The starting design is a nanobody directed at a pyridoxamine 5'-phosphate oxidase N-terminal domain-containing protein.

Target sequence: MKDQTLGSAVRDRLATERIAWLCTLRPDGSPHVTPVWFVFVRDTWWIGAERTSVKLRNVENDARVSLALEGGEAPVVAEGRAKVWHVPPDGSPQPAAGQPAAGAAGPGSAAVPPDVAAAFIAKYDWDATASPPSARGRVLFEVPVGRWLLAGTAQ

Starting nanobody: EVQLLESGGGEVQPGGSLRLSCAASGFLSYIPSESWYRQAPGKQREWVSTITRKGKILYAESVKGRFTISRDNAKNTLYLQMSSLRAEDTAVYYCAKKSFRKRSSSKFWSAKLYWGQGTLVTVKP

Folding the sequences together gives this model.
Amino acid sequence: MKDQTLGSAVRDRLATERIAWLCTLRPDGSPHVTPVWFVFVRDTWWIGAERTSVKLRNVENDARVSLALEGGEAPVVAEGRAKVWHVPPDGSPQPAAGQPAAGAAGPGSAAVPPDVAAAFIAKYDWDATASPPSARGRVLFEVPVGRWLLAGTAQ
Amino acid sequence: EVQLLESGGGEVQPGGSLRLSCAASGFLSYIPSESWYRQAPGKQREWVSTITRKGKILYAESVKGRFTISRDNAKNTLYLQMSSLRAEDTAVYYCAKKSFRKRSSSKFWSAKLYWGQGTLVTVKP
Repeated sequence: MKDQTLGSAVRDRLATERIAWLCTLRPDGSPHVTPVWFVFVRDTWWIGAERTSVKLRNVENDARVSLALEGGEAPVVAEGRAKVWHVPPDGSPQPAAGQPAAGAAGPGSAAVPPDVAAAFIAKYDWDATASPPSARGRVLFEVPVGRWLLAGTAQ
Repeated sequence: EVQLLESGGGEVQPGGSLRLSCAASGFLSYIPSESWYRQAPGKQREWVSTITRKGKILYAESVKGRFTISRDNAKNTLYLQMSSLRAEDTAVYYCAKKSFRKRSSSKFWSAKLYWGQGTLVTVKP
């Protein structure tokens, strides 16, 4: 079940359901599971997290993650490796005018992709491109699907 | 019942322009954003542009600078002005809106994604 064609019903659920459960690994290898906000764009899970969260520390140590939607009678479960995007505070400096950022291939040097930002606004009325002015920062996890463990049919 | 109806599609020469409209009927309580998507033959539906309730505008890189999204709240109509059209813009264009209850408490949200029927845009080679 490595490279399944994802059905339209599952894609609709990924677009509309608000909660996924994210499993990460603690440094000692023990599991950590918490509910998260997510959007699914270009076959990739995008997950909101706080900079101070345990899940960020776990992912920075071991990028392997699992994600599941709610509702086990029609389960949707994916596995992948997380990449971390650091979202600057609202009003943070931008690259100098008239000069594109040289070598701007990394997540923290480029703005959150606009289709991802549009998806978060559509699902949560939440602007993922800006952090609130609180002392805590915001990160996004980019999790391209490595494999679908379950894709809408229980086993 | 909420219905979205796209119009304005048609055939056009390369470099030409079209203006798509998406008229909404029925009641929608709170809409954080409104979007255009497109689907070319044999391909998955792709995001084109979004305008948010607060007026922020986002475009896919492939259309940035050529397409302009706008809306007329009095007419409850979303627009996509397309210019400098290319053969690769050939697709069925869909509008999408998501409605939910903004004042919902800690209970579940009543969120629903609405799609129109689509309008075909063909750019001749």

All structures and outcomes here are computed predictions, untested by experiment. Residues are numbered sequentially along each chain, without an antibody numbering scheme.

The nanobody sits across a target helix and the acidic loop that follows it. Its framework Trp47 and CDR2 residues Thr50, Thr52 and Leu58 cover the helix from target Pro114 to Ile121. Binder Tyr30, Pro32 and Arg53 gather around target Asp125, while binder Lys56 pairs with target Asp127. From CDR3, Lys98 reaches the backbone of target Ala15.

Each trial makes one or more swaps in the best nanobody so far, called the reference.

## Trial 1

Problem: Two CDR3 residues have no steady contact with the target. What comes of swapping them, alanine 111 to asparagine and lysine 112 to glycine?

Solution: Predicted affinity increases, and this becomes the reference. Asn111 only grazes target Thr16, but binder Lys98 now packs against target Ala122, and binder Phe100 against target Tyr124. The swaps may help CDR3 settle, though neither can be credited alone.

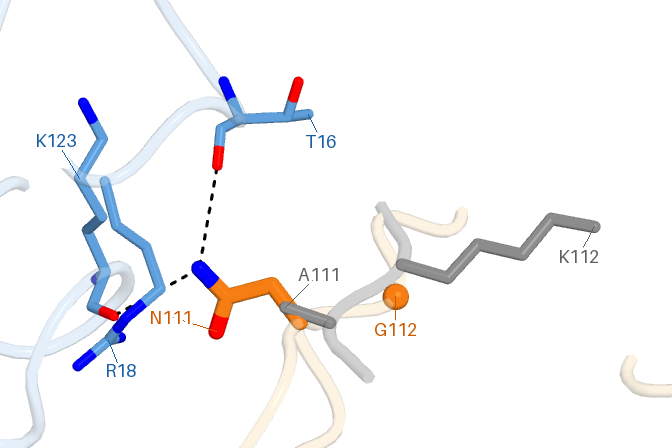
Alanine 111 to asparagine and lysine 112 to glycine, with old side chains gray, new ones orange, and target Thr16, Arg18 and Lys123 blue. In every panel, a dashed line is a polar contact in that particular model; the description keeps to bonds found in a majority of the models.

## Trial 2

Problem: Binder Tyr30 packs against and hydrogen-bonds to target Asp125, and binder Phe108 brushes target Arg18. How do tyrosine 30 to arginine and phenylalanine 108 to aspartate fare?

Solution: The predicted loss is large, and no reliable pose emerges. Both new charges look complementary to the target, but charge may be a poor substitute for the fit of an aromatic ring.

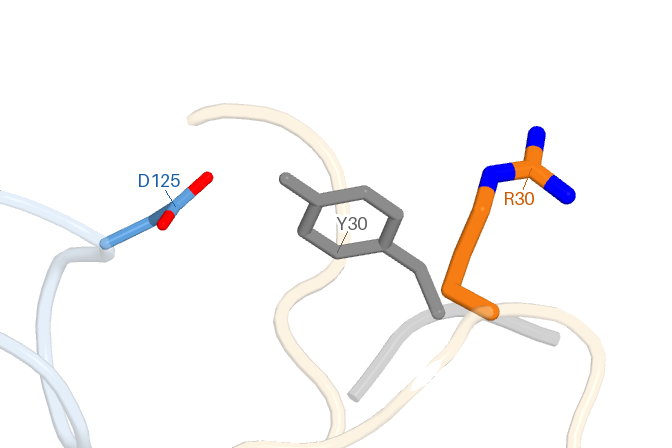
Tyrosine 30 to arginine near target Asp125, laid onto the reference pose.

## Trial 3

Problem: Binder Pro32 lies against target Ala122 and Asp125, binder Lys98 contacts target Ala15 and Ala122, and binder Phe108 skims target Arg18. What follows from proline 32 to isoleucine, lysine 98 to aspartate and phenylalanine 108 to threonine?

Solution: Predicted binding is far weaker, with the placement uncertain. Aspartate cannot donate lysine's hydrogen bond to the target backbone, and losing proline may loosen CDR1.

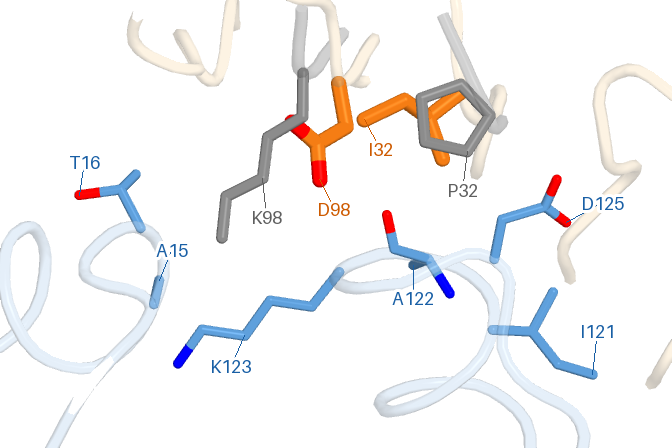
Proline 32 to isoleucine and lysine 98 to aspartate, with target Ala15, Ala122 and Asp125.

## Trial 4

Problem: Binder Ser33 lightly meets target Ala118, Ile121 and Ala122, while binder Phe100 rests on target Lys123, Tyr124 and Asp125. What about serine 33 to glutamate with phenylalanine 100 to leucine?

Solution: The variant is far inferior by the score and lacks a dependable pose. A charge beside the nonpolar helix face may be costly, as may the missing ring.

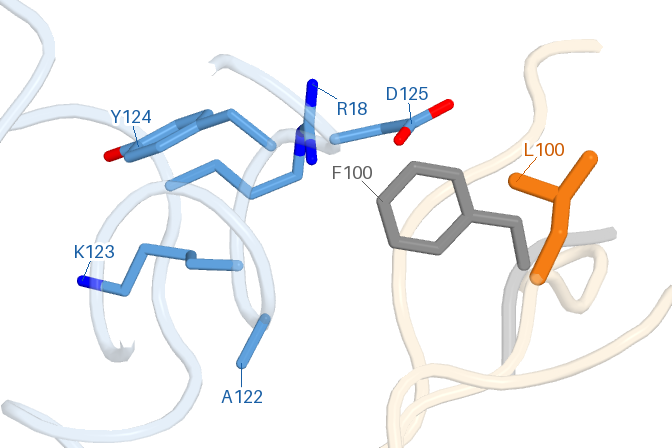
Phenylalanine 100 to leucine, overlaid on the reference pose beside target Lys123, Tyr124 and Asp125.

## Trial 5

Problem: Binder Lys56 forms a salt bridge with target Asp127 and a hydrogen bond with Thr129; binder Leu58 covers target Ala117 and Ala118. What do lysine 56 to arginine and leucine 58 to valine do?

Solution: Predicted affinity decreases sharply, leaving no trustworthy pose. Both swaps keep their chemical class, so shape probably matters: arginine has a broader tip, and valine a shorter reach.

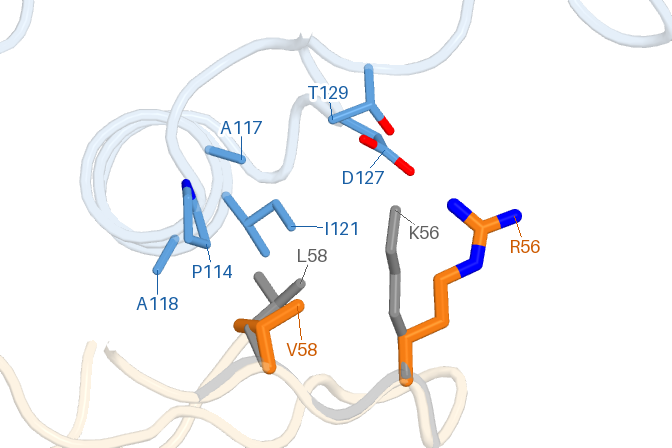
Lysine 56 to arginine and leucine 58 to valine on the reference pose, with target Ala117, Ala118, Asp127 and Thr129.

## Trial 6

Problem: Binder Thr52 leans on target Ile121, while binder Leu28 and Ser110 make no lasting contact. What is the effect of leucine 28 to threonine, threonine 52 to serine and serine 110 to glutamate?

Solution: This is a predicted gain, and all three swaps enter the reference. Ser52 still meets target Ile121. Binder Arg53 gains packing and a salt bridge with target Asp125, while binder Phe100 loses its packing against target Tyr124. A smaller residue 52 may let CDR2 adjust, but its share is not isolated.

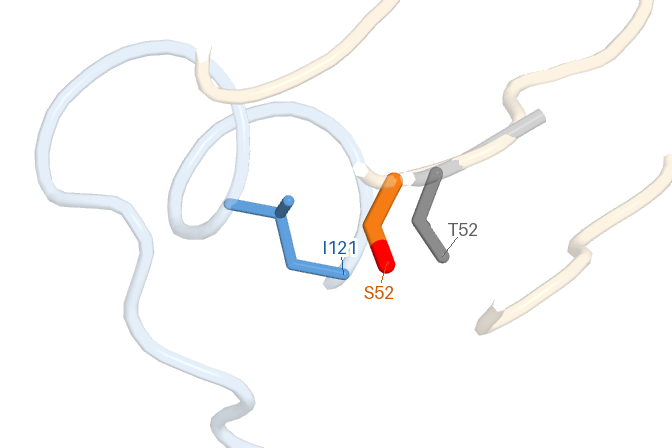
Threonine 52 to serine beside target Ile121.

## Trial 7

Problem: Binder Tyr30 and Pro32 both touch target Asp125; binder Lys107 has no steady partner. How does the design respond to tyrosine 30 to serine, proline 32 to serine and lysine 107 to leucine?

Solution: Predicted affinity is lower. Ser32 hydrogen-bonds to the backbone of target Ala122, but binder positions 30, 32 and 53 stop packing against target Asp125. The new bond apparently cannot repay that loss.

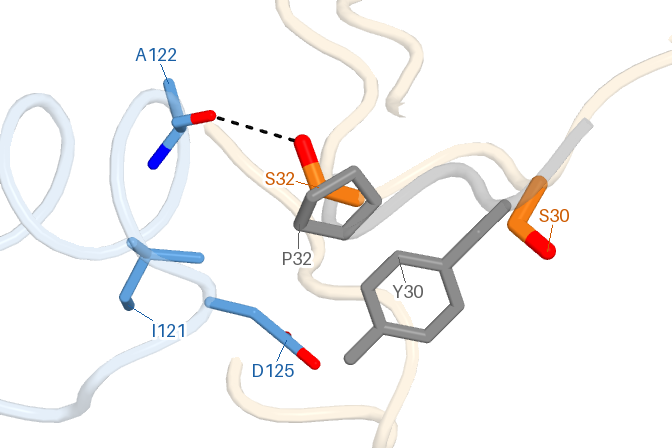
Proline 32 to serine and tyrosine 30 to serine, with target Ile121, Ala122 and Asp125.

## Trial 8

Problem: Binder Ser52 meets target Ile121, and binder Leu58 covers target Ala117 and Ala118. What happens with serine 52 to glycine and leucine 58 to asparagine?

Solution: A large predicted loss follows, and the nanobody cannot be placed reliably. Polar asparagine probably suits the alanine patch poorly, and glycine may make CDR2 too flexible.

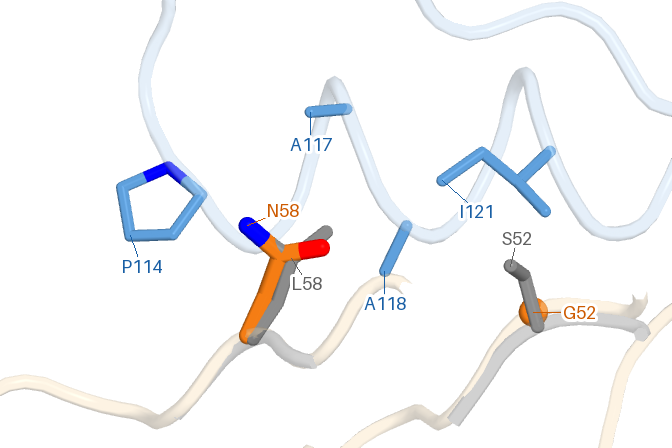
Leucine 58 to asparagine and serine 52 to glycine on the reference pose, facing target Ala117, Ala118 and Ile121.

## Trial 9

Problem: Binder Lys56 engages target Asp127 and Thr129, and binder Tyr59 just reaches target Pro114. Where do lysine 56 to tyrosine and tyrosine 59 to valine lead?

Solution: Predicted binding is much weaker, with no convincing pose. Neutral tyrosine cannot keep the salt bridge to the acidic loop, a plausible cause, though valine may contribute.

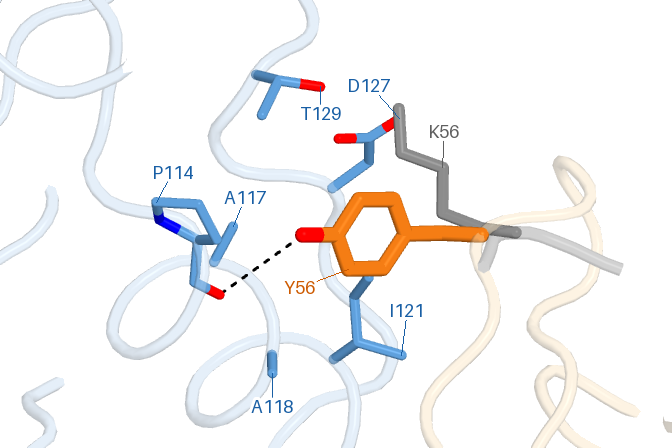
Lysine 56 to tyrosine, with target Ile121, Asp127 and Thr129.

## Trial 10

Problem: Binder Arg53 pairs with target Asp125, while binder Leu58 lies over target Ala117 and Ala118. What results from arginine 53 to alanine and leucine 58 to valine?

Solution: Predicted affinity is far lower, and the pose is unresolved. Valine 58 also appears in trial 5, which casts suspicion on it, but removing a salt bridge could matter too.

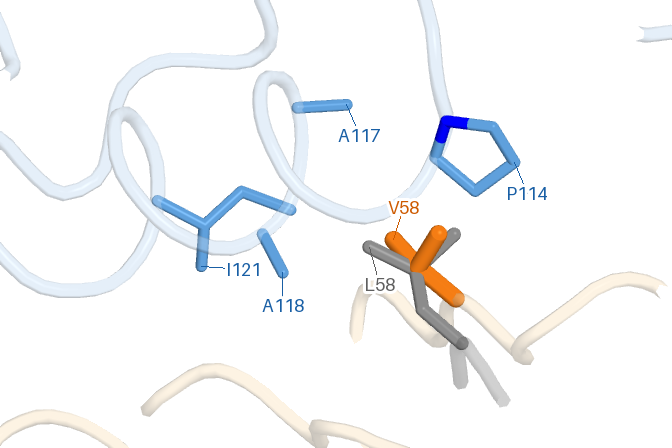
Leucine 58 to valine, with target Pro114, Ala117, Ala118 and Ile121.

## Trial 11

Problem: Binder Pro32 and Arg53 contact target Asp125; binder Phe100 brushes target Arg18, Ala122 and Lys123. How do proline 32 to leucine, arginine 53 to lysine and phenylalanine 100 to tyrosine perform?

Solution: By the score they are far inferior, and no clear pose forms. Losing proline's backbone constraint is one possible cause, although the two milder swaps cannot be cleared.

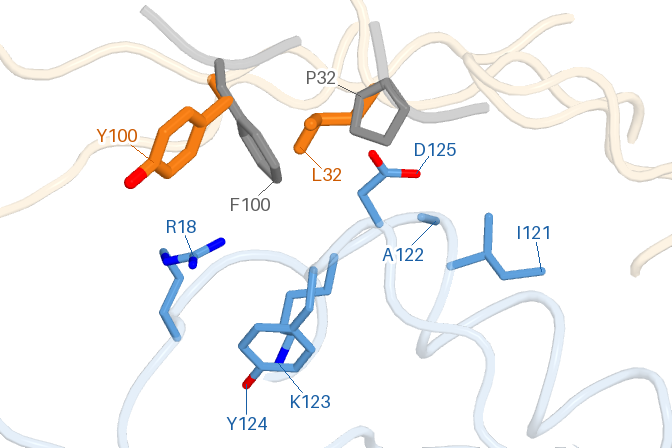
Phenylalanine 100 to tyrosine and proline 32 to leucine, near target Arg18, Ala122, Lys123 and Asp125.

## Trial 12

Problem: Binder Ser33 grazes target Ile121 and Ala122, and binder Leu58 rests on target Ala117 and Ala118. What do serine 33 to threonine and leucine 58 to phenylalanine bring?

Solution: Predicted affinity decreases. Thr33 packs against target Ala122, and Phe58 against target Pro114, Ala117 and Ile121, yet binder Tyr30 and Pro32 lose hold of target Asp125. Extra bulk on the helix may shift CDR1 away from the loop.

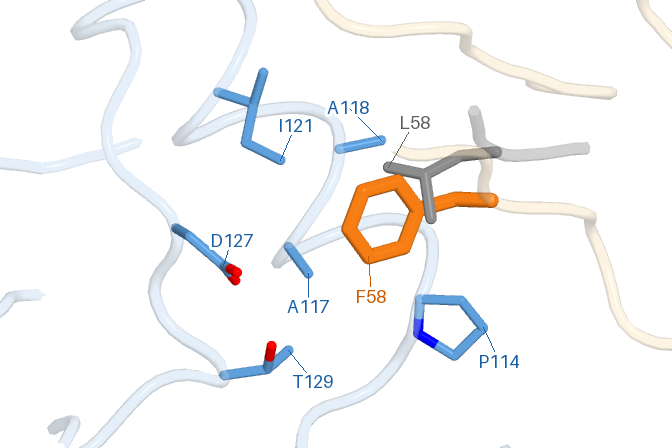
Leucine 58 to phenylalanine among target Pro114, Ala117, Ala118 and Ile121.

## Trial 13

Problem: Binder Ser52 touches target Ile121, binder Lys98 contacts target Ala15, Thr16 and Ala122, and binder Leu113 skims target Thr16. What about serine 52 to isoleucine, lysine 98 to leucine and leucine 113 to histidine?

Solution: The predicted loss is steep, without a credible pose. Leucine cannot supply lysine's hydrogen bond to target Ala15, and isoleucine may crowd the helix.

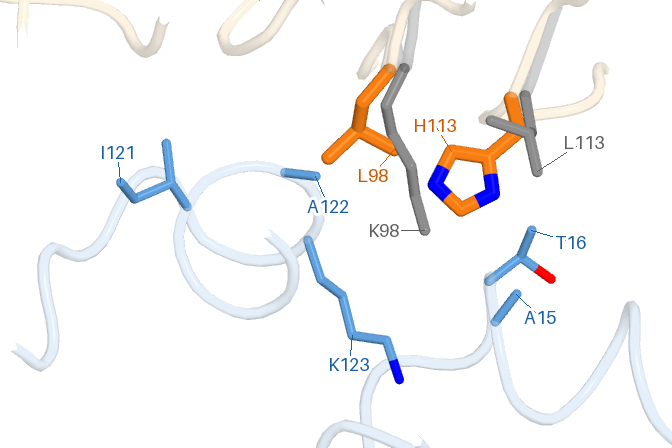
Lysine 98 to leucine and leucine 113 to histidine on the reference pose, with target Ala15, Thr16 and Ala122.

## Trial 14

Problem: Binder Ser52 meets target Ile121, binder Lys54 grazes target Asp125, and binder Phe100 lightly touches target Arg18, Ala122 and Lys123. What follows from serine 52 to methionine, lysine 54 to arginine and phenylalanine 100 to isoleucine?

Solution: Predicted binding is far weaker, and the placement is doubtful. Methionine may be too large here, but no reliable contacts show which swap is responsible.

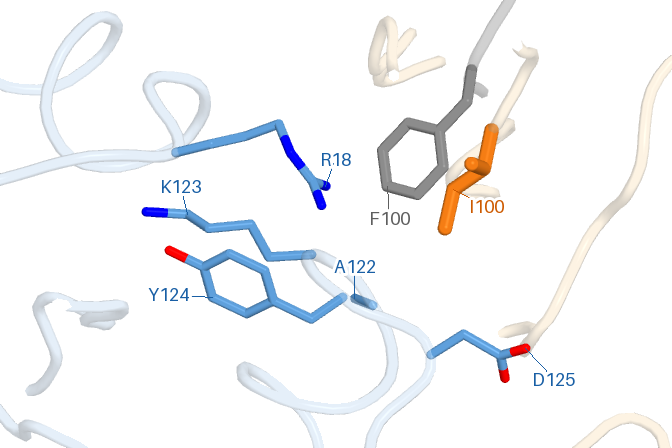
Phenylalanine 100 to isoleucine, with target Arg18, Ala122, Lys123 and Tyr124.

## Trial 15

Problem: Binder Thr50 and Ser52 sit against target Ala118 and Ile121, respectively. How do threonine 50 to isoleucine and serine 52 to tryptophan fare?

Solution: Predicted affinity decreases greatly, and no firm pose remains. Both new side chains match the helix's nonpolar character, but there is probably too little room for the pair.

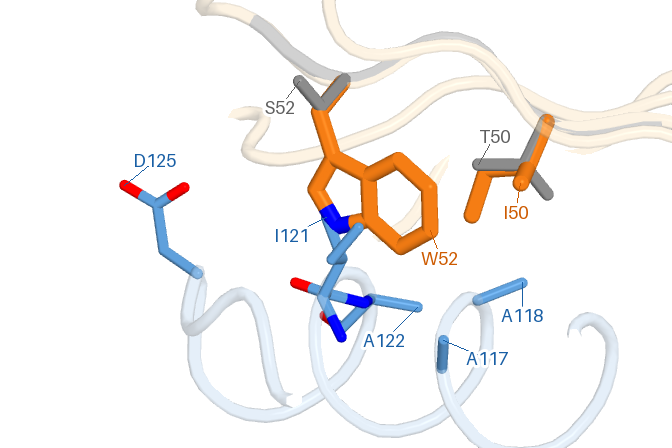
Serine 52 to tryptophan and threonine 50 to isoleucine, overlaid on the reference pose by target Ala118 and Ile121.

## Trial 16

Problem: Binder Tyr30 and Pro32 lie against target Asp125, and binder Lys56 holds target Asp127 and Thr129. What comes of tyrosine 30 to serine, proline 32 to isoleucine and lysine 56 to arginine?

Solution: The design is far inferior by the score, with an uncertain pose. Each swap alters a contact with the acidic loop, which suggests that this loop needs a precise fit.

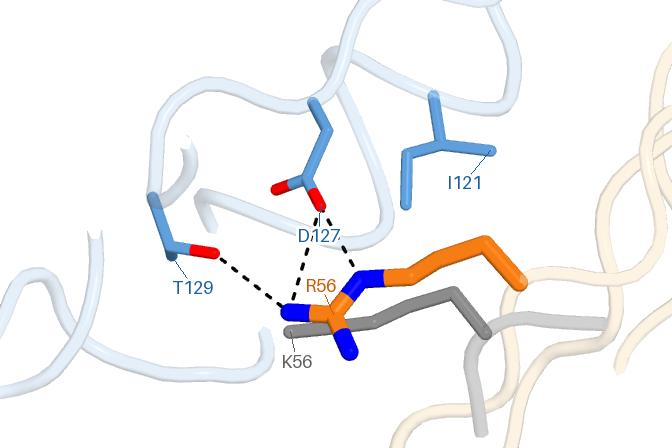
Lysine 56 to arginine beside target Ile121, Asp127 and Thr129.

## Trial 17

Problem: Binder Ser33 makes only glancing contact with target Ile121 and Ala122. What does serine 33 to alanine do alone?

Solution: Predicted binding is stronger, and the variant becomes the reference. Ala33 packs against both residues, probably because a methyl group suits this nonpolar spot better than a hydroxyl. Binder Lys54 replaces Arg53 in the salt bridge to target Asp125, and binder Asn111 trades a hydrogen bond to the backbone of target Thr16 for packing against that residue.

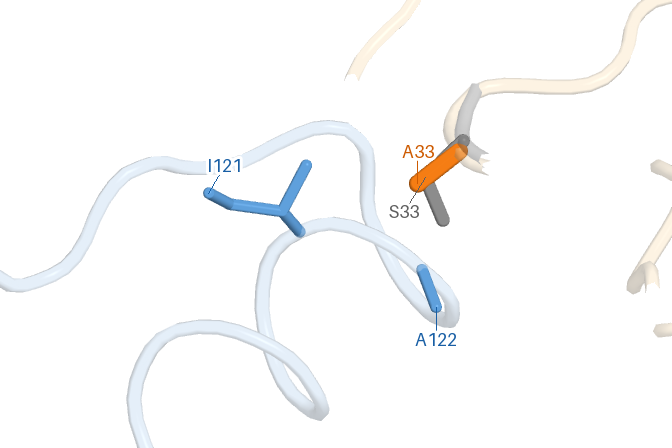
Serine 33 to alanine beside target Ile121 and Ala122.

## Trial 18

Problem: Binder Leu58 covers target Ala117 and Ala118; binder Asn111 touches target Thr16 and hydrogen-bonds to the backbone of target Lys123. What happens with leucine 58 to methionine and asparagine 111 to glutamate?

Solution: Predicted affinity is lower, so the reference stands. Met58 also reaches target Ile121, and Glu111 forms a salt bridge with target Arg18. However, asparagine's contacts disappear, as does the bridge from binder Lys54 to target Asp125. Such losses may outweigh the additions.

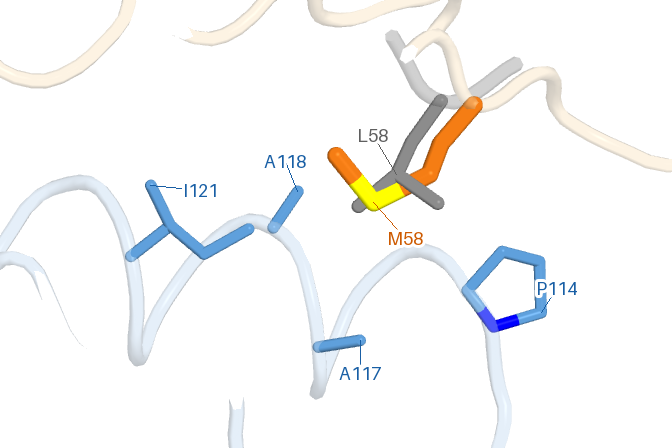
Leucine 58 to methionine, with target Pro114, Ala117, Ala118 and Ile121.

## What the target wants

The best design comes from trial 17 and is far superior to the start by the score. It carries Thr28, Ala33, Ser52, Glu110, Asn111 and Gly112.

Final nanobody: EVQLLESGGGEVQPGGSLRLSCAASGFTSYIPAESWYRQAPGKQREWVSTISRKGKILYAESVKGRFTISRDNAKNTLYLQMSSLRAEDTAVYYCAKKSFRKRSSSKFWENGLYWGQGTLVTVKP

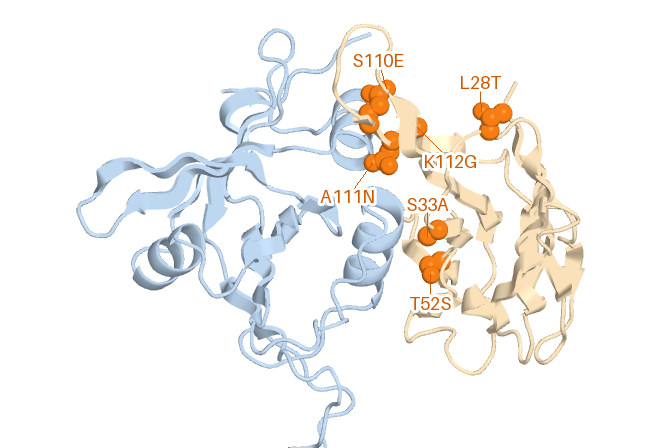
The final complex, with the target pale blue, the binder pale orange and side chains that differ from the start as orange spheres.

On the target helix, the predictions favor a close, largely nonpolar fit from binder Trp47, Thr50, Leu58 and Ala33, with a small residue at position 52. Only alanine 33 shows its benefit in isolation.

At the target's acidic loop, they favor binder Tyr30 for its ring and hydroxyl, a rigid Pro32, and positive partners for the aspartates: binder Lys56 for target Asp127, and binder Lys54 or Arg53 for target Asp125. In CDR3, Lys98 and Asn111 supply hydrogen bonds to the target backbone, while Phe100 and Leu113 add nonpolar packing against target Tyr124 and Thr16, respectively.

The predictions argue against bulk at binder position 52, acidic residues at 33 or 98, and replacing Tyr30, Pro32, Lys56, Leu58, Lys98 or Phe100, although these warnings all rest on combined swaps. Above all, they favor keeping the hold around target Asp125 over adding contacts at its expense.